# Substitutions in a minibinder against a plant leucine-rich repeat protein

The target is a leucine-rich repeat-containing N-terminal plant-type domain-containing protein from Pentapetalae.

Target sequence: MWNNISGEIPVEIGNITSLELIFLSGNELTGAVPEQLGFLPNLRIMQIDDNKLSGPIPLSFANLNKTKHFHMNNNSLSGQIPAELSKLPNLIHLLLDNNNFSGILPPELSKTPNLTILYAFLFCPMCIVT

Starting binder: QKIKNKLIIYLPVQDEKGEIYEAIQAIERYEDGSERPAKLRLYKVLSPDQRKVVKDEKIRRRFAEMFDGKDVEFED

Modelled complex:
């Protein structure tokens, strides 16, 4: 759904413990992804793609045991992709392309038990030697 | 042998010169708990519609490290 929503994702969303679905795709959201989203015990789908979000993927996202779809593509996210996401038992799609992640792809992610699509874009000067 | 599921990894990488490479691996997972990774497909992306297979050993080795590092076979 496209909207003209701007500003930052409020940390108070983490207080809505019944929340199962986040659909914020295609907006003008800025700032960091709040770690408080990782405290949502019933979250099944997180779609925050196509915004202007920055900063790292919070490590708290490794707590999202019911989440099947992480769509975070087309933002300005940075840092390293957390290996801890490999622990998510229900994760099926992890879309992280068109961001500013760096380093290597954590090898643990290939062992995520139900993952069927992993799309990542990395800036990795040490991956290429020419 | 019965396939439980299949993981497809798409990994585009940009180097310091702005060159884009793309690694693609499929991993078949079987109901007995075993896994079979396909040969790694590694391309240099020349344009949205043009890719060339990367055969350079140094580049292949760096990508193999991102895909477990051992016994990675590359598709020619």
């Amino acid at each position: 759904m496209w909207n003209n929503i701007s500003g930052e994702i409020p940390v108070e969303i983490g207080n809505i413990t019944s929340l199962e679905l986040i659909f914020l795709s295609g907006n003008e959201l800025t700032g960091a992804v709040p770690e408080q989203l990782g405290f949502l015990p019933n979250l099944r789908i997180m779609q925050i793609d196509d915004n202007k979000l920055s900063g790292p993927i919070p490590l708290s996202f490794a707590n999202l045991n019911k989440t099947k779809h992480f769509h975070m593509n087309n933002n300005s996210l940075s840092g390293q992709i957390p290996a801890e996401l490999s622990k998510l038992p229900n994760l099926i799609h992890l879309l992280l392309d068109n961001n500013n992640f760096s380093g290597i792809l954590p090898p643990e992610l290939s062992k995520t038990p139900n993952l069927t699509i992993l799309y990542a874009f990395l800036f990795c000067p040490m991956c290429i030697v020419t | 042998q019965k396939i439980k599921n299949k993981l497809i990894i798409y990994l585009p990488v940009q180097d310091e010169k702005g060159e884009i490479y793309e690694a693609i691996q499929a991993i078949e997972r079987y109901e007995d708990g075993s896994e079979r990774p396909a040969k790694l497909r590694l391309y240099k992306v020349l344009s949205p519609d043009q890719r060339k297979v990367v055969k350079d050993e140094k580049i292949r080795r760096r990508f193999a490290e991102m895909f477990d590092g051992k016994d990675v076979e590359f598709e020619d």

All structures and binding effects here are computed, and only experiments could confirm them.

1. D15E/R29F/I59T is predicted to diminish binding sharply relative to the starting design, the current lead. In that design, binder D15 rests against target I128, I59 grazes I128 and V129, and R29 on strand 2 hydrogen-bonds to the target backbone at S110, T112, P113 and L115. The mutant cannot be placed reliably. Phenylalanine cannot make those hydrogen bonds, a plausible cost, though any of the substitutions may contribute.

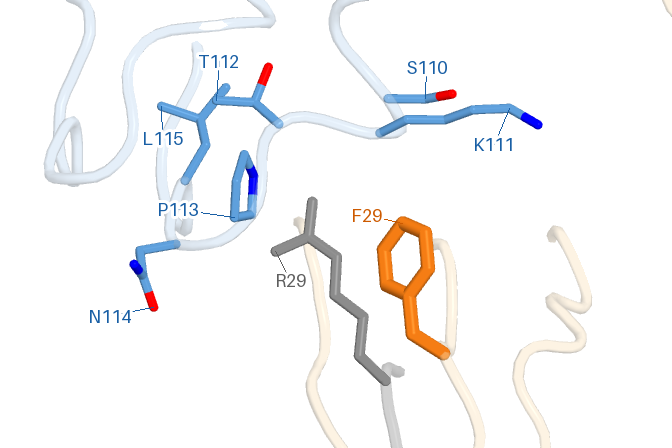
R29F beside target S110 through L115, with the old side chain gray, the new one orange and target residues blue. Throughout, dashed lines are the polar contacts of just the one model drawn; some don't hold up in repeat predictions, and the text doesn't count them.

2. V13D alone greatly diminishes predicted binding. V13, on binder strand 1, lightly touches target L122, C124 and C127, and no dependable complex is modelled with aspartate. A charge probably fits poorly among these nonpolar side chains.

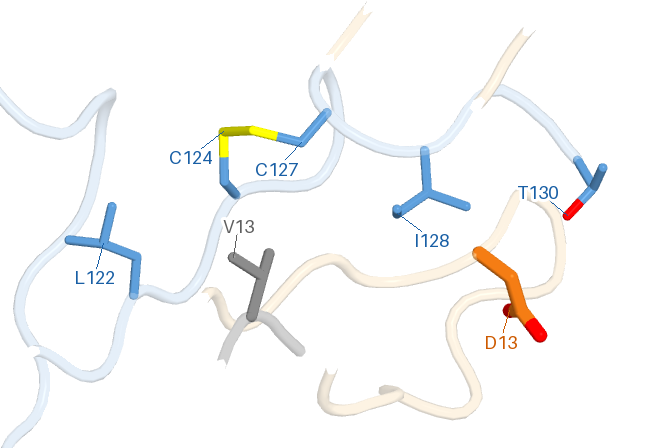
V13D overlaid on the earlier pose, near target L122, C124 and C127.

3. For L7K/E16M/M66P, binding is expected to diminish steeply. Binder L7 on strand 1 nestles among target S110, L115, T116 and I117, loop residue E16 meets target P125, and M66 on helix 1 meets target C127. The mutant's placement is uncertain. Lysine brings charge to a largely hydrophobic site and proline may distort the helix, but their effects cannot be separated.

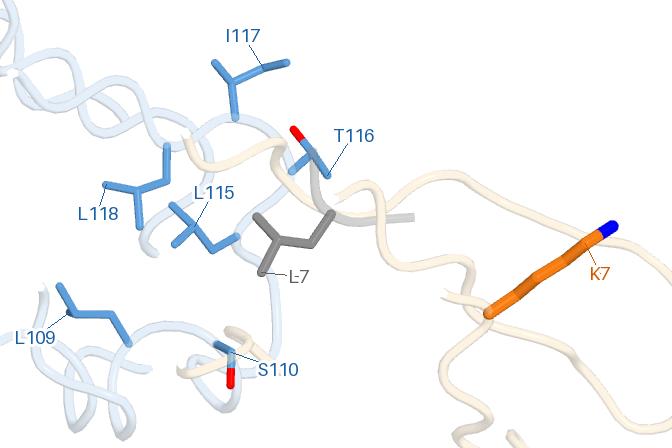
L7K overlaid on the earlier pose, near target S110, L115, T116 and I117.

4. L7N/E22Q/M66F is predicted to diminish binding heavily. It leaves no trustworthy pose to inspect. Polar asparagine may fail to replace leucine against target L115 and I117. However, the mutant also alters binder E22, which skims target Y119, and puts a rigid ring where methionine meets target C127.

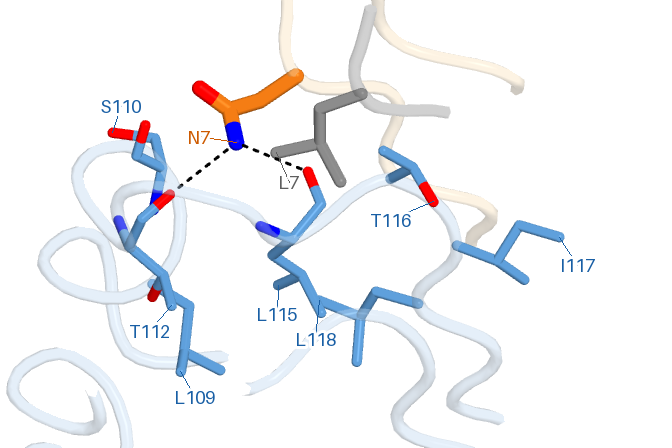
L7N with target S110, L115, T116 and I117.

5. With E16W, predicted binding diminishes. Both glutamate and tryptophan contact target P125 from the binder loop, so the large ring finds no additional partner. The contacts do not explain the decline.

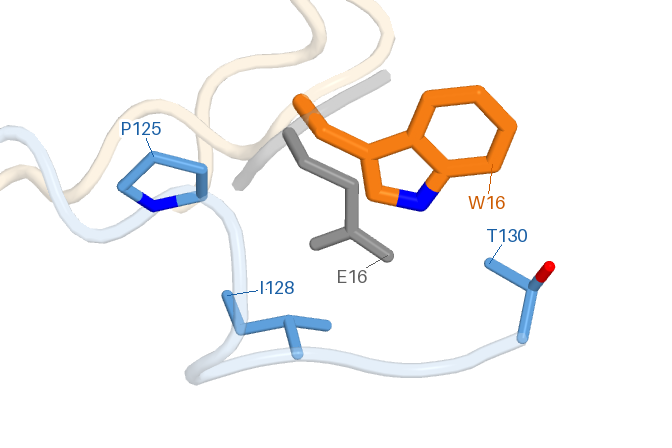
E16W with target P125, I128 and T130.

6. L7R/I8E/E16Q strongly diminishes computed binding. In the current lead, binder I8 pairs with target T116 and L118 through backbone hydrogen bonds; the mutant has no reliable arrangement. Another polar replacement for L7 suggests that the site beside target L115 and I117 needs a hydrophobic group, although no substitution is isolated here.

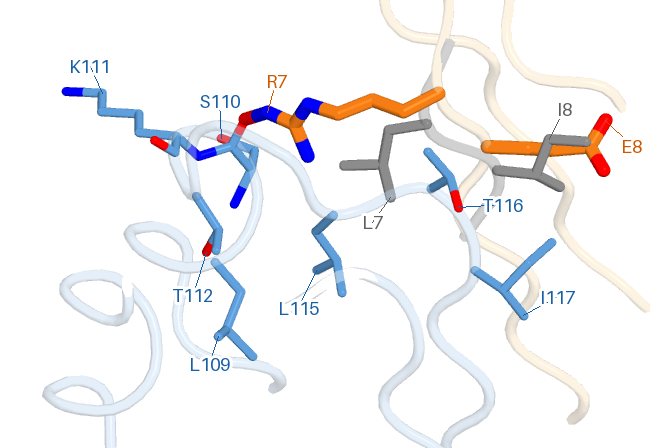
L7R/I8E with target S110, L115, T116 and I117.

7. Y21V/R62P/F63Y is predicted to diminish binding severely. Binder Y21 and F63 both lie against target I128, while R62 hydrogen-bonds to the target M126 backbone and contacts C127 and V129. The mutant's contacts cannot be assigned confidently. Proline may break helix 1, and the other substitutions may disturb the aromatic cover over I128.

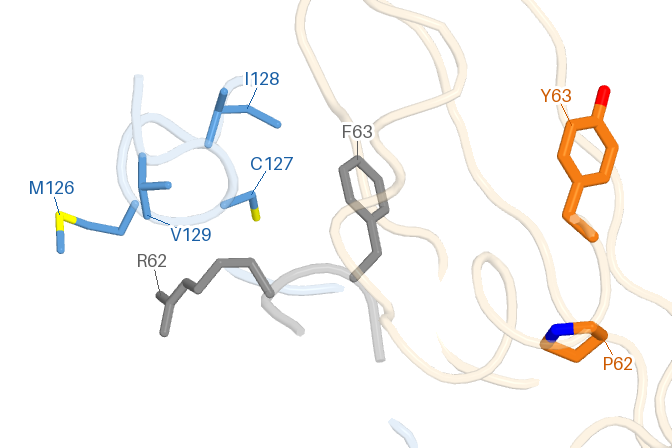
R62P/F63Y overlaid on the earlier pose, near target M126 through V129.

8. For V13E/Q14F/M66L, modelled binding is greatly diminished. Binder Q14 normally pairs with the backbone of target L122 and C124 and lies along F121 and F123, but no convincing complex emerges for the mutant. As with V13D, an acid at position 13 is a likely liability, though Q14F and M66L may add to it.

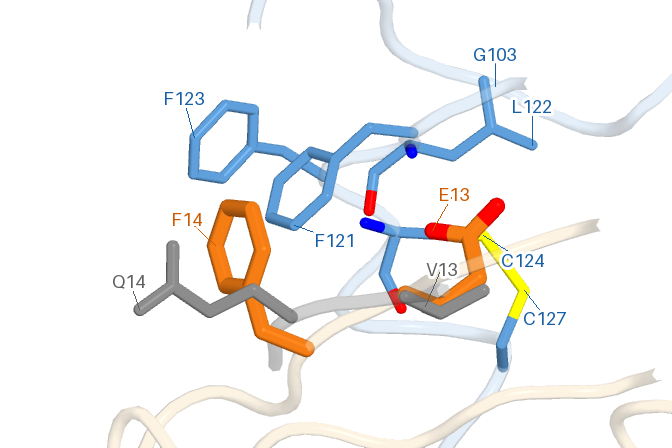
V13E/Q14F overlaid on the earlier pose, near target F121 through C124.

9. L11I is predicted to diminish binding. On binder strand 1, isoleucine keeps leucine's contacts with target L105, A120 and L122, but neighbouring binder P12 loses contact with target Y119. Branching close to the backbone may alter how the strand sits.

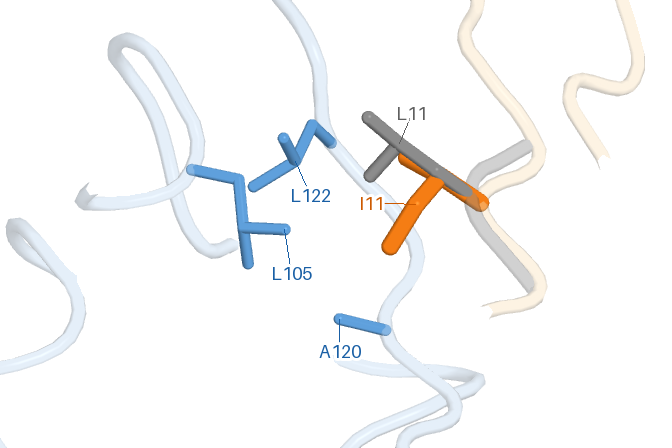
L11I with target L105, A120 and L122.

10. P12R is predicted to boost binding and becomes the current lead. Proline on binder strand 1 contacts target Y119 and F121 and pairs with the L122 backbone. Arginine gives up Y119, keeps the rest and adds a backbone hydrogen bond with target A120. Proline has no amide hydrogen to donate, so the gain probably reflects more complete strand pairing. Elsewhere, binder I9 reaches target S110 and binder M66 reaches target L105, while binder N5 loses its hydrogen bond to target P113.

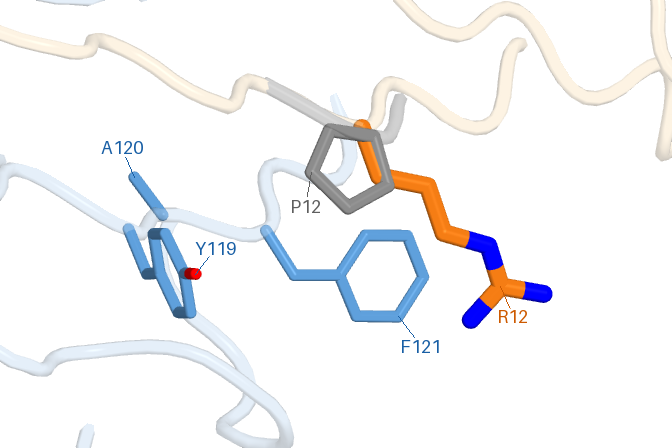
P12R with target Y119, A120 and F121.

11. Adding L7D to the current lead sharply diminishes predicted binding. Aspartate retains target T116 but loses S110, L115 and I117. Binder R29 also loses its hydrogen bonds to the target backbone at T112, P113 and L115. This single substitution suggests that leucine both fills a hydrophobic site and supports the adjacent polar contacts.

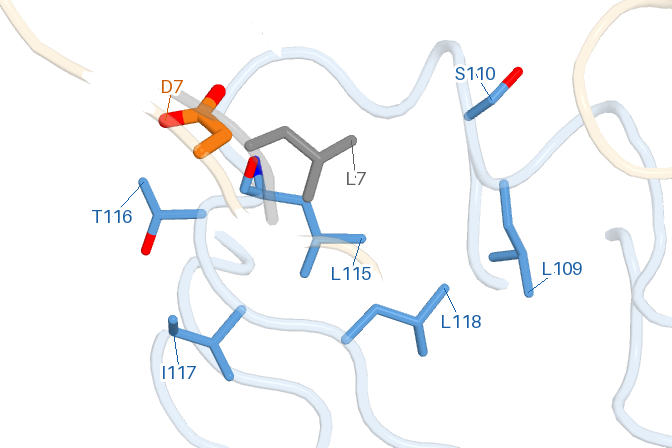
L7D with target S110, L115, T116 and I117.

12. Binding is expected to diminish with L11S. Serine only brushes target L105 and A120 and no longer reaches L122, and binder M66 also loses L105. A new contact between binder I8 and target I117 does not compensate. The small polar side chain probably leaves this nonpolar patch underfilled.

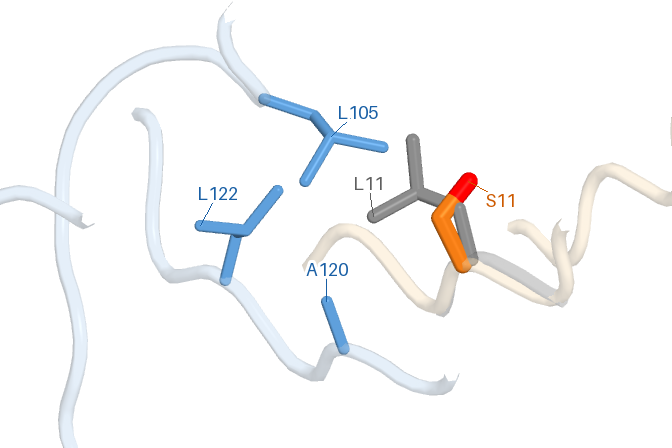
L11S with target L105, A120 and L122.

13. E16Q/K58Y/R62A leaves predicted binding essentially unchanged, and the current lead stays. Glutamine still meets target P125, and tyrosine, like lysine, only grazes target V129. Alanine removes arginine's hydrogen bonds to the backbone of target M126 and C127. Those bonds appear dispensable, unless the other substitutions offset their loss.

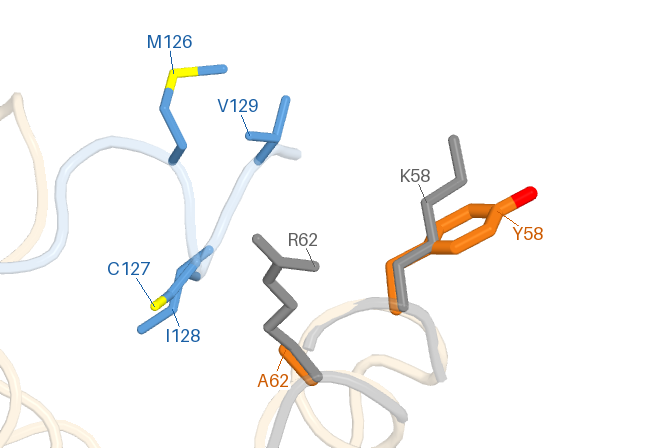
K58Y/R62A with target M126 through V129.

14. D15W is predicted to diminish binding. Tryptophan on strand 1 keeps aspartate's contact with target I128, but binder Y21 and F63 both lose theirs, suggesting that the bulky ring crowds them out. Binder I9 also loses target S110, while binder N5 regains its bond to target P113.

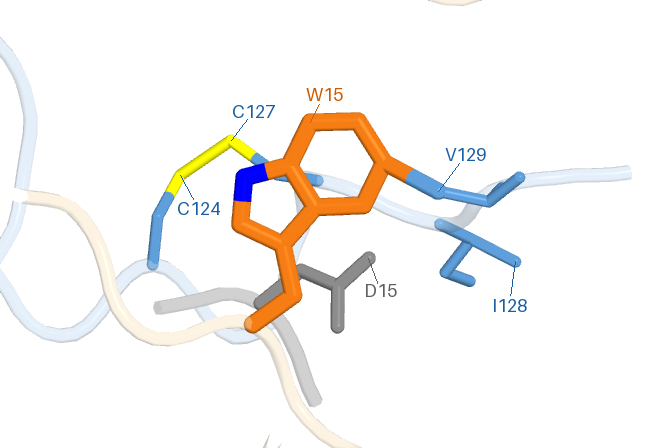
D15W with target C124, C127, I128 and V129.

15. With Y10G/L11F/E16D, computed binding diminishes. Glycine preserves the backbone pairing with target L118 and A120 but loses tyrosine's contact with Y119. Phenylalanine keeps target L105 and A120 but misses L122, and aspartate still meets P125. Binder L7 loses target I117 and binder R62 its bond to target C127, while binder V13 gains target C124. Poorer side-chain fit along strand 1 is a plausible shared cause.

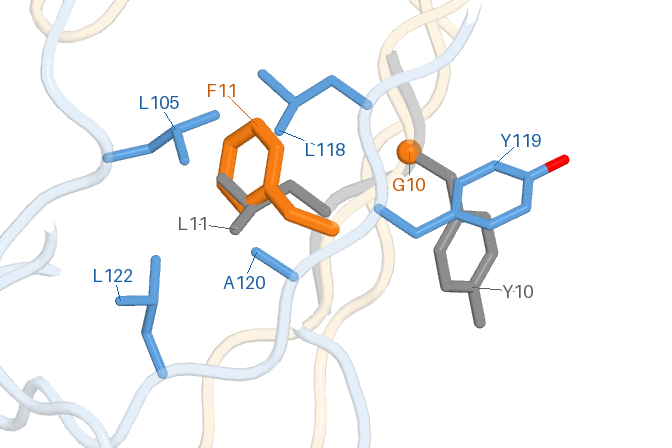
Y10G/L11F with target L105, L118, Y119, A120 and L122.

16. L11F/V13I/F63Y is predicted to diminish binding greatly. Phenylalanine at binder position 11 again misses target L122, and position 13 shifts from L122 to target C124 and C127. Tyrosine keeps the helix's contact with target I128. Losing L122 from both strand positions may explain the large drop, though the added hydroxyl could also matter.

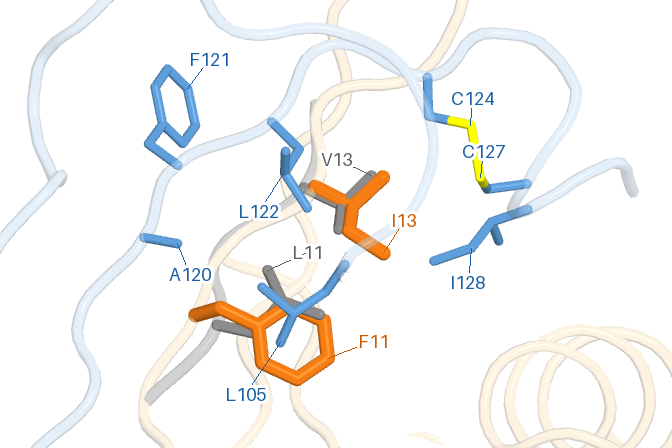
L11F/V13I with target L105, A120, L122, C124 and C127.

17. Predicted binding holds about level with R12V/E16A/E35Q, which is not carried forward. Valine keeps arginine's backbone bonds with target A120 and L122 and its contact with F121, supporting the idea that P12R helps mainly by removing proline. Alanine still meets target P125. E35Q, on binder strand 3, removes a salt bridge with target K111 at no evident net cost.

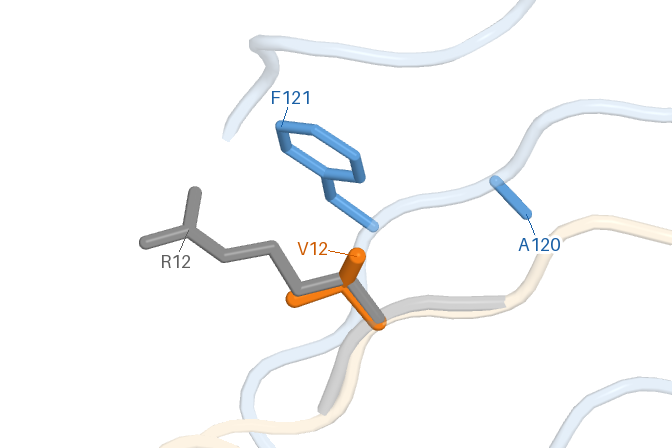
R12V with target A120 and F121.

18. I8E/E35Q/D68P is predicted to boost binding, and these substitutions join P12R in the current lead. Binder E8 keeps the backbone pairing with target T116 and L118. Binder E35 and D68 both give up salt bridges with target K111; instead, Q35 hydrogen-bonds to the target S110 backbone and loop residue P68 rests against S110. Binder N5 recovers target P113 and binder V13 gains target C124, while I9 loses its S110 contact and R62 its C127 bond. No single substitution can be credited, but the tolerance of I8E here points toward L7R as the problem in mutant 6.

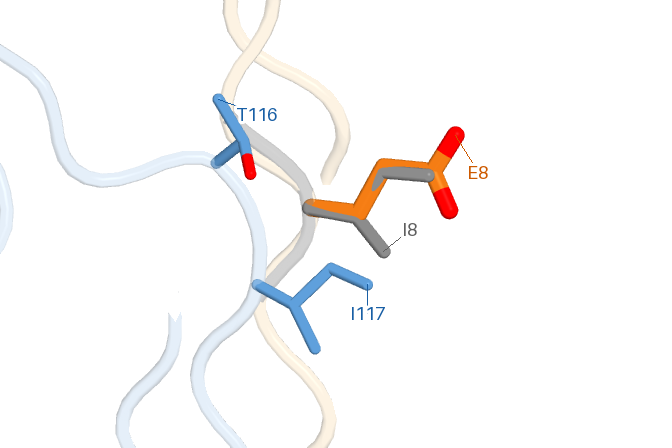
I8E with target T116 and I117.

The best design overall is I8E/P12R/E35Q/D68P, predicted to bind far better than the start, with a confidently modelled interface.

Final sequence: QKIKNKLEIYLRVQDEKGEIYEAIQAIERYEDGSQRPAKLRLYKVLSPDQRKVVKDEKIRRRFAEMFPGKDVEFED

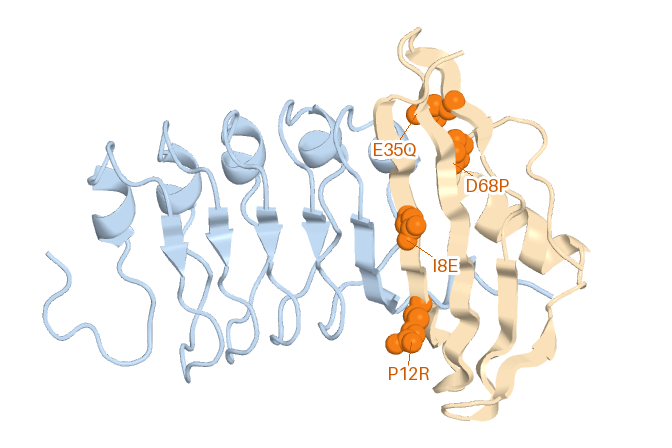
The final complex, with the target pale blue, the binder pale orange and the I8E/P12R/E35Q/D68P side chains as orange spheres.

The predictions favor a binder whose first strand pairs with target T116 through C124, using the backbone of binder positions 8, 10, 12 and 14. Position 12 appears to need a free backbone amide, which arginine and valine both offer, and position 8 accepts glutamate. The intervening side chains do best when hydrophobic and closely fitted: leucine at 7 against target L115 and I117, leucine at 11 against target L105, A120 and L122, and valine at 13 near target L122 and C124.

Around that strand, the favored design keeps binder R29 bonded to the target backbone at T112, P113 and L115, and binder Y21 and F63 against target I128. Binder Q35 and P68 engage target S110, and salt bridges to target K111 appear unnecessary. The predictions argue against polar or charged residues at binder position 7, acids at 13, proline at 12, tryptophan at 15 or 16, and a smaller, bulkier or differently branched side chain at 11. Prolines within helix 1 are also suspect, though they appear only alongside other substitutions.